Student: The target is a phage protein from Pseudomonadaceae: MATVTKITLNGQNHYNFGSECSEADAEGYREWIAQELAENFPGAEIEINEADSTYSVVVEIDDESYYDEARGLKDDVNVFCIDAWDRCPWDWVS

The starting minibinder is: SSERELWKELRELVKLAFVAEKAIRIEEPNYSPEIAEQAQEDLEEIAGIVMSQAREFGRIYELIDRIKSFYPDNERLQEILDRMREVAEELEAQ

Backbone model:
Amino acid sequence: MATVTKITLNGQNHYNFGSECSEADAEGYREWIAQELAENFPGAEIEINEADSTYSVVVEIDDESYYDEARGLKDDVNVFCIDAWDRCPWDWVS
Amino acid sequence: SSERELWKELRELVKLAFVAEKAIRIEEPNYSPEIAEQAQEDLEEIAGIVMSQAREFGRIYELIDRIKSFYPDNERLQEILDRMREVAEELEAQ
């Protein structure tokens, strides 16, 4: 059985988030998404980075030998993060 | 459509692409694991761009074309990827 051990989100900065998103909004999102990920993927280490990377979502799994299961977990994290953007209340004010 | 609505539509299309590619792996008895891994990596890169709303449209187009080349006969995935390009092109024009 495979388990998600670490989730890294890269490129989480106000420049990428667009003209409606202040630096304070981006900081709020980074804190919010870190909590959301910790709650939905318990036991996983959560790292949220401002710096850009080729991959914005990196999922580490304890046993990659269970290929189909590991692939499914990576898909689940990616879909969760995509959905989270639209679910976020964005109610922080700078 | 507003820029916000276009980004939301693009994110929904990326989620649909993950589902359609997963269906290929499940439903097609002779799928290539190597191609599926490459397609997943490309979808993950697109996902990262749309989650952060990064304006990397040239890269999105390249990745769409690569995934289309991997599954040229899957009509559902082709339709999703074509719509993704249309939405991304409209976003780029904003």

Tutor: All structures and binding effects discussed here are inferred by computation, not observed.

Student: Binder R11 rests against target I82 and W85 and forms a salt bridge with D86. Is predicted binding worse or better with R11A?

Tutor: Worse, so the starting design remains the incumbent. The mutant cannot be placed reliably on the target. Alanine probably lacks both the reach and the charge this spot needs.

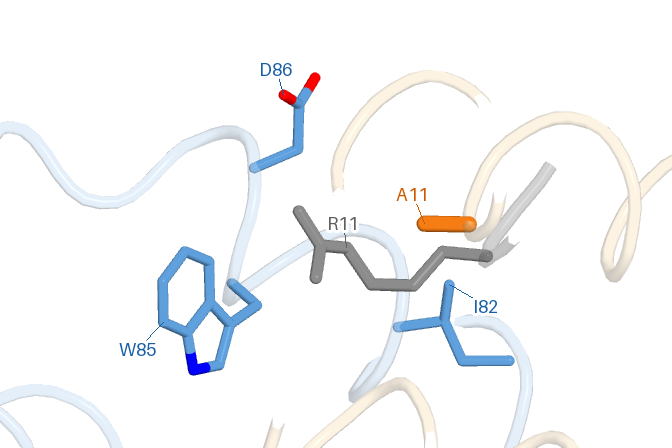
R11A beside target I82, W85 and D86, with the old side chain gray, the new one orange and target residues blue. Dashes in these pictures mark polar contacts in a single prediction; the text counts only contacts that most of the models share.

Student: Binder R25 pairs with target D75 but lies against the similarly charged R71. Is R25Q enhancing, neutral or detrimental?

Tutor: Neutral in the prediction, and not kept. Glutamine only grazes target R71. Losing an attraction and a repulsion together may roughly cancel out.

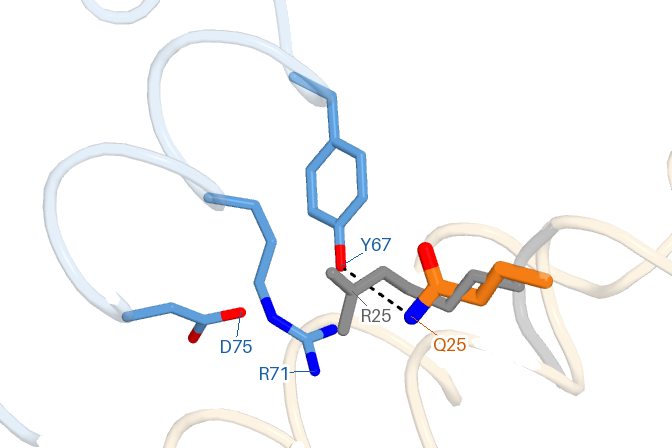
R25Q with target Y67, R71 and D75.

Student: Binder F18 touches target N78, while binder E37 brushes target Y67 and R71. F18N+E37F: good idea or bad?

Tutor: Bad idea; predicted binding drops. No dependable bound structure emerges, so neither mutation can be singled out.

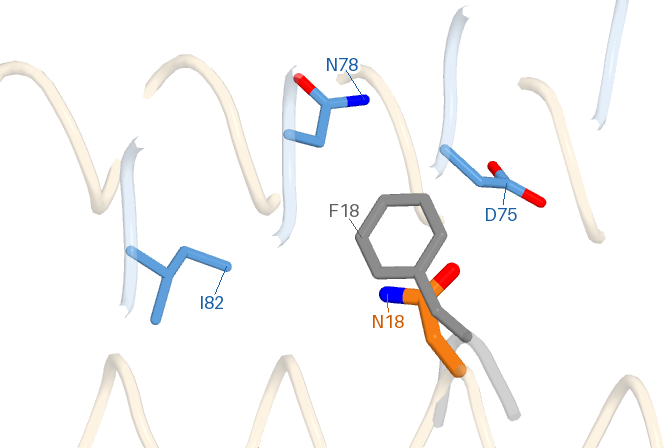
F18N with target D75, N78 and I82.

Student: Besides that loosely engaged E37, the binder has E44 near target D75, acid beside acid. Worse or better with E37D+E44A?

Tutor: Better, as modelled, and this becomes the incumbent. D37 lies against target Y67, hydrogen-bonds to it and forms a salt bridge with R71. A44 meets target Y55, and binder K22 gains a salt bridge with target D76. The shorter acid may fit better while alanine removes a repulsion, but their contributions aren't separated.

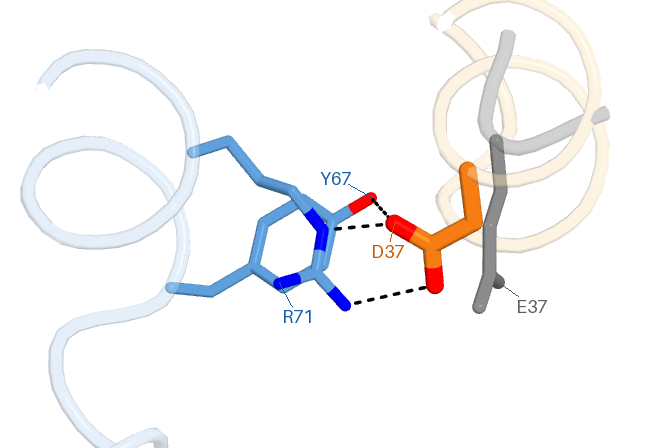
E37D with target Y67 and R71.

Student: Binder E45 contacts target T54, and Q53, in a binder loop, skims target N16, F17 and G18. How would you classify E45P+Q53L?

Tutor: Strongly detrimental to predicted affinity, with no trustworthy placement. Proline may disrupt the binder's second helix, though the leucine could also contribute.

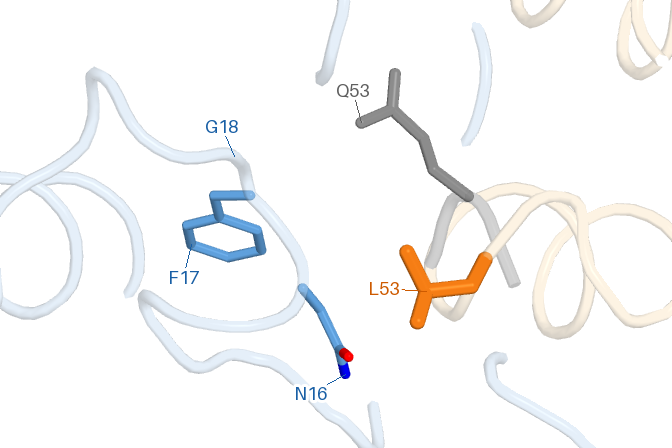
Q53L, overlaid on the earlier design's pose, with target N16, F17 and G18.

Student: Binder R4, in the first helix, forms a salt bridge with target E20. Is R4K a good idea?

Tutor: Good idea; computed affinity rises, and K4 is carried forward. Lysine makes the same salt bridge, so the contacts don't explain the gain.

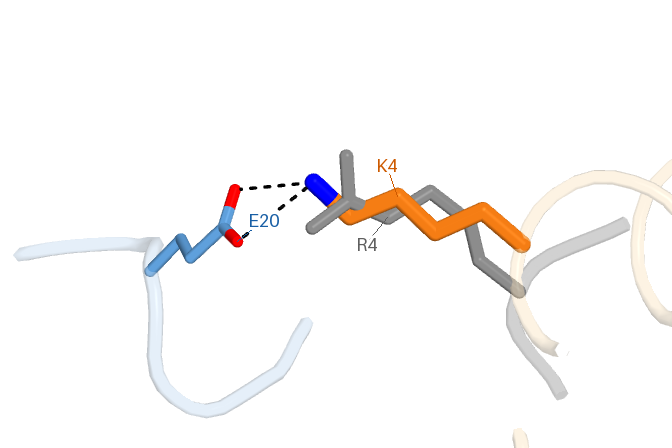
R4K with target E20.

Student: Binder E34 hardly reaches target Y67, whereas binder D37 engages both Y67 and R71. Is binding worse or better with E34I+D37A?

Tutor: Predicted to be far worse. I34 makes no lasting contact, and A37 only brushes those two target residues. Losing the aspartate's hydrogen bond and salt bridge is the likely cause, although D37A isn't tried alone.

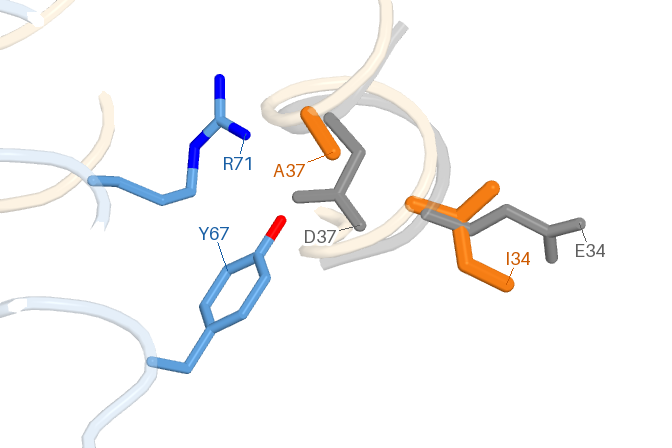
D37A and E34I with target Y67 and R71.

Student: Binder F18 now nestles among target D75, N78, V79 and I82, and binder S52 touches target N16. Enhancing, neutral or detrimental for F18W+S52T?

Tutor: Very detrimental in the model. W18 hydrogen-bonds to target D75 and keeps N78, but leaves V79 and I82. T52 shifts to target F17, and binder V14 also loses I82. The bulkier ring may fit this hydrophobic patch poorly, though threonine's share is unknown.

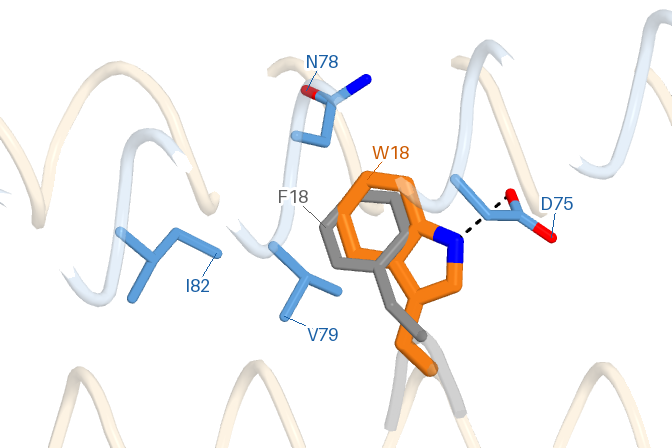
F18W with target D75, N78, V79 and I82.

Student: Binder R25 contacts target R71 and D75, binder E41 grazes target Y55, and binder E45 touches target T54. R25A+E41I+E45D: good idea or bad?

Tutor: Bad idea; expected binding falls sharply. A25 and I41 have no stable partners, and D45 only skims target T54 and Y55. Since R25Q gives up the same salt bridge without a predicted cost, that loss alone is an unlikely explanation. Thinner packing at several positions may matter more.

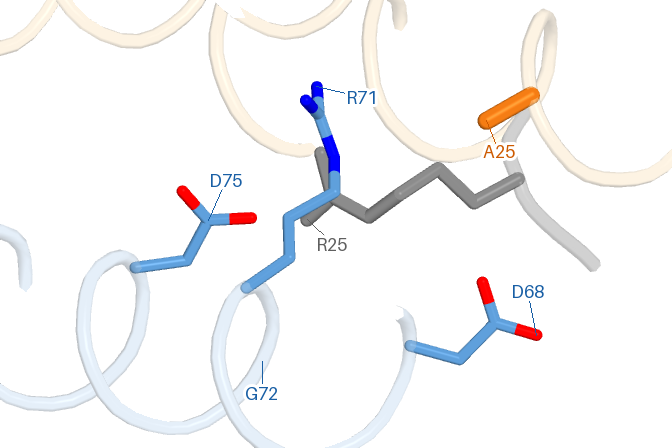
R25A with target D68, R71, G72 and D75.

Student: Binder R11 engages target I82, W85 and D86, binder E12 sits near that same acid, and binder E41 grazes target Y55. Worse or better with R11A+E12P+E41N?

Tutor: Far worse, by prediction, and the bound arrangement is uncertain. R11A is already unfavorable alone, and proline may also distort the first helix.

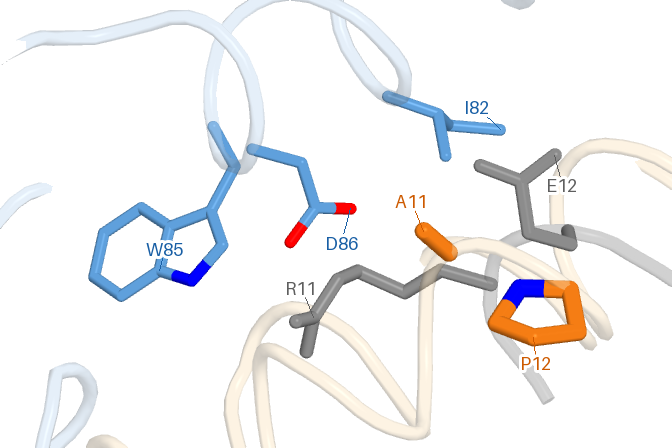
R11A and E12P, overlaid on the earlier design's pose, with target I82, W85 and D86.

Student: Binder Q40 hydrogen-bonds to target D75 and the backbone of R71. How would you classify Q40N?

Tutor: Strongly detrimental to computed affinity. Asparagine still bonds to both residues, but binder F18 loses target I82 and binder A44 loses target Y55. Perhaps the shorter side chain reaches its partners only by shifting the binder.

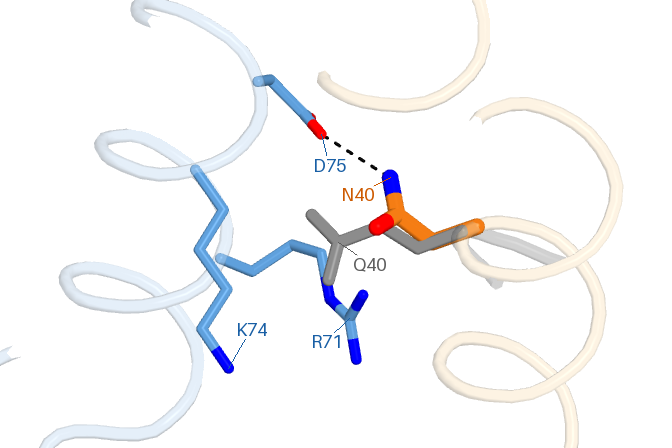
Q40N with target R71, K74 and D75.

Student: Y31, in a binder loop, hydrogen-bonds to target D68, and binder E41 still grazes target Y55. Y31R+E41D: good idea or bad?

Tutor: Good idea; predicted affinity rises, giving a new incumbent. R31 forms a salt bridge with target D68, while D41 scarcely touches Y55. The new charge pair is the plausible reason, though it isn't isolated.

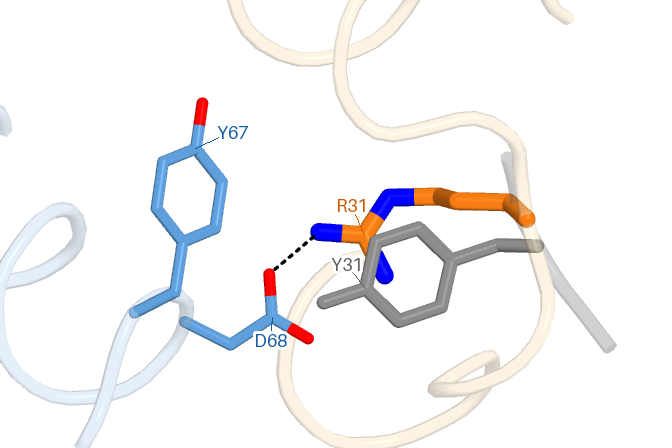
Y31R with target Y67 and D68.

Student: Binder P33, in the second helix, rests on target Y67. Worse or better with P33R?

Tutor: Better in the model, and it is kept. Arginine also rests on Y67, and binder M51 gains contact with target V57. Positive charge may suit this acidic target, but no new salt bridge appears to support that.

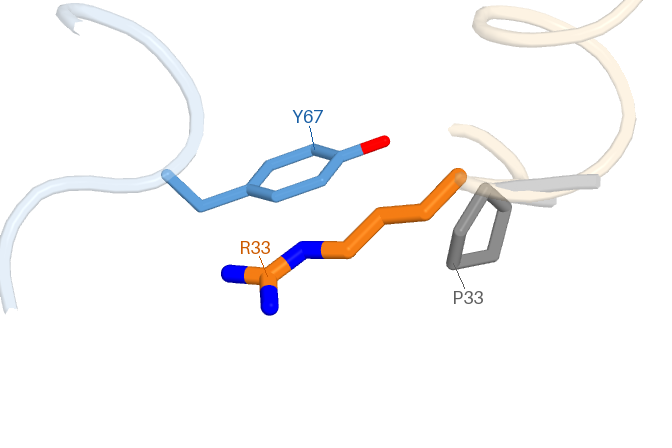
P33R with target Y67.

Student: Binder F18 still contacts target D75, N78, V79 and I82. Is F18Y enhancing, neutral or detrimental?

Tutor: Predicted to be severely detrimental. Tyrosine keeps the other partners but loses I82, as tryptophan does, and binder K22 loses packing against target G72, D75 and D76. Even an added hydroxyl seems hard to accommodate here.

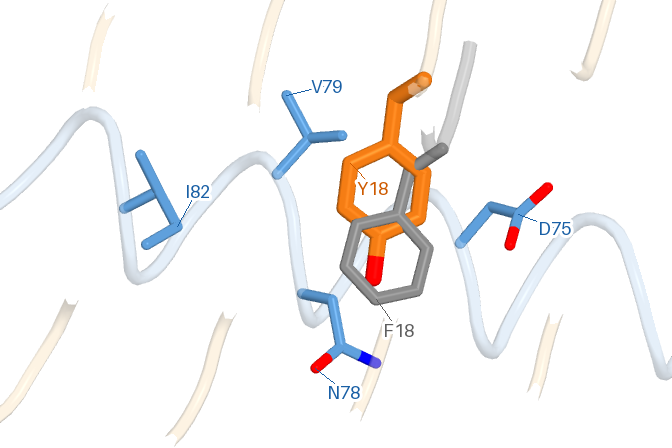
F18Y with target D75, N78, V79 and I82.

Student: Binder R11 holds target I82, W85 and D86, and binder R25 meets target R71 and D75. R11N+R25K: good idea or bad?

Tutor: Bad idea; modelled binding drops steeply, with no convincing docked structure. Lysine preserves the charge at 25, so suspicion falls on losing R11, consistent with R11A.

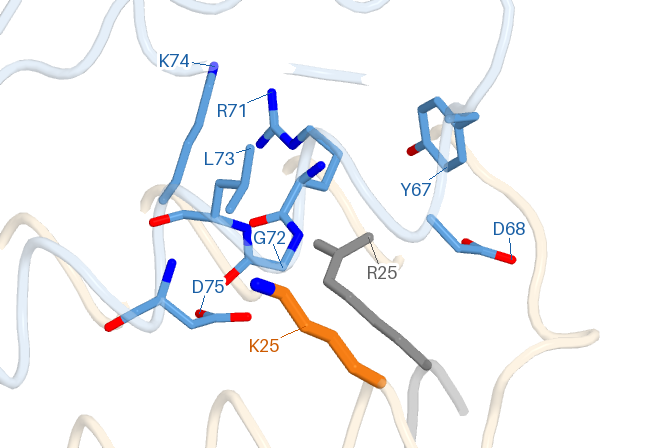
R25K, overlaid on the earlier design's pose, with target residues including Y67, R71 and D75.

Student: Binder E21 sits near target D75, another negative charge. Worse or better with E21L?

Tutor: Far worse in the prediction. Leucine finds no steady partner, binder F18 loses target I82, and binder K22 comes away from target G72 and D75. Why is unclear, but the glutamate may help position its neighbors. Removing an apparent repulsion need not help.

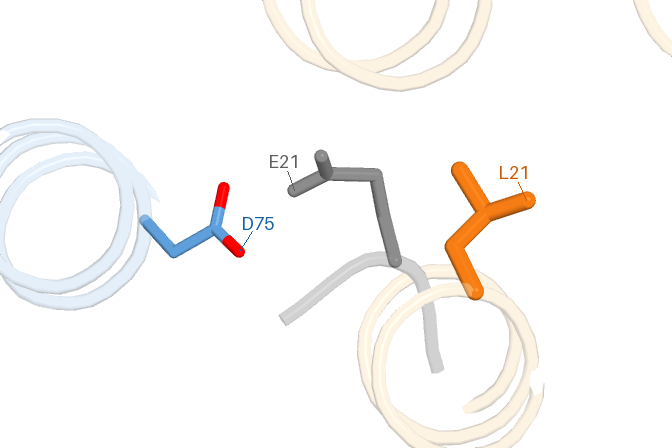
E21L with target D75.

Student: Binder R25 pairs with target D75 beside the positive R71, binder L43 has no regular target contact, and binder E45 touches target T54 and Y55. How would you classify R25L+L43I+E45L?

Tutor: Enhancing, as computed, and all three are adopted. L25 lies against target R71 without the charge conflict, L45 rests on target Y55, and I43 stays out of contact. Binder D41 now touches and hydrogen-bonds to Y55 too. Leucines may suit the arginine's hydrocarbon stem and the tyrosine's ring, but no single mutation can take the credit.

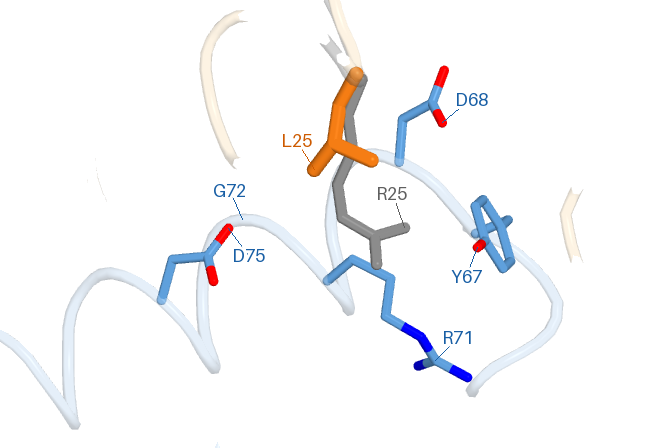
R25L with target Y67, D68, R71, G72 and D75.

Student: Which design comes out best overall?

Tutor: The one carrying R4K+R25L+Y31R+P33R+E37D+E41D+L43I+E44A+E45L. It is predicted to bind far better than the start, with a confidently modelled interface: SSEKELWKELRELVKLAFVAEKAILIEEPNRSREIADQAQDDIALIAGIVMSQAREFGRIYELIDRIKSFYPDNERLQEILDRMREVAEELEAQ

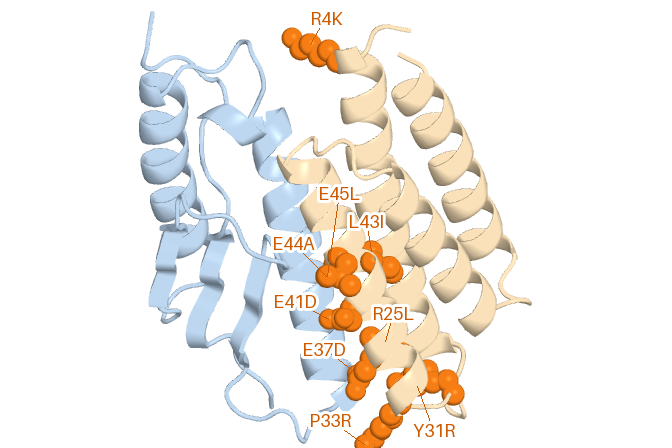
The whole final complex, with the target pale blue, the binder pale orange and side chains that differ from the start as orange spheres.

Student: So what does this target want from a binder?

Tutor: The predictions favor positive side chains facing its acids: binder K4, R11, K15, K22 and R31 pair with target E20, D86, D83, D76 and D68, respectively. They favor phenylalanine at binder 18, against target V79 and I82, with binder V14 and M51 also covering I82. Binder V14, K15, K22 and M51 are never varied, so their roles rest on modelled contacts alone.

Around target Y67, R71 and D75, the preferred binder has a short acid at 37, glutamine at 40, arginine at 33 and leucine at 25. Against target Y55 it places D41, A44 and L45, each introduced alongside other mutations.

The predictions argue against shortening binder R11 or Q40, replacing F18 even with another aromatic, or turning E21 into leucine. With less certainty, since other mutations accompany them, they also disfavor removing the acid at 37 and putting proline into the helices at 12 or 45.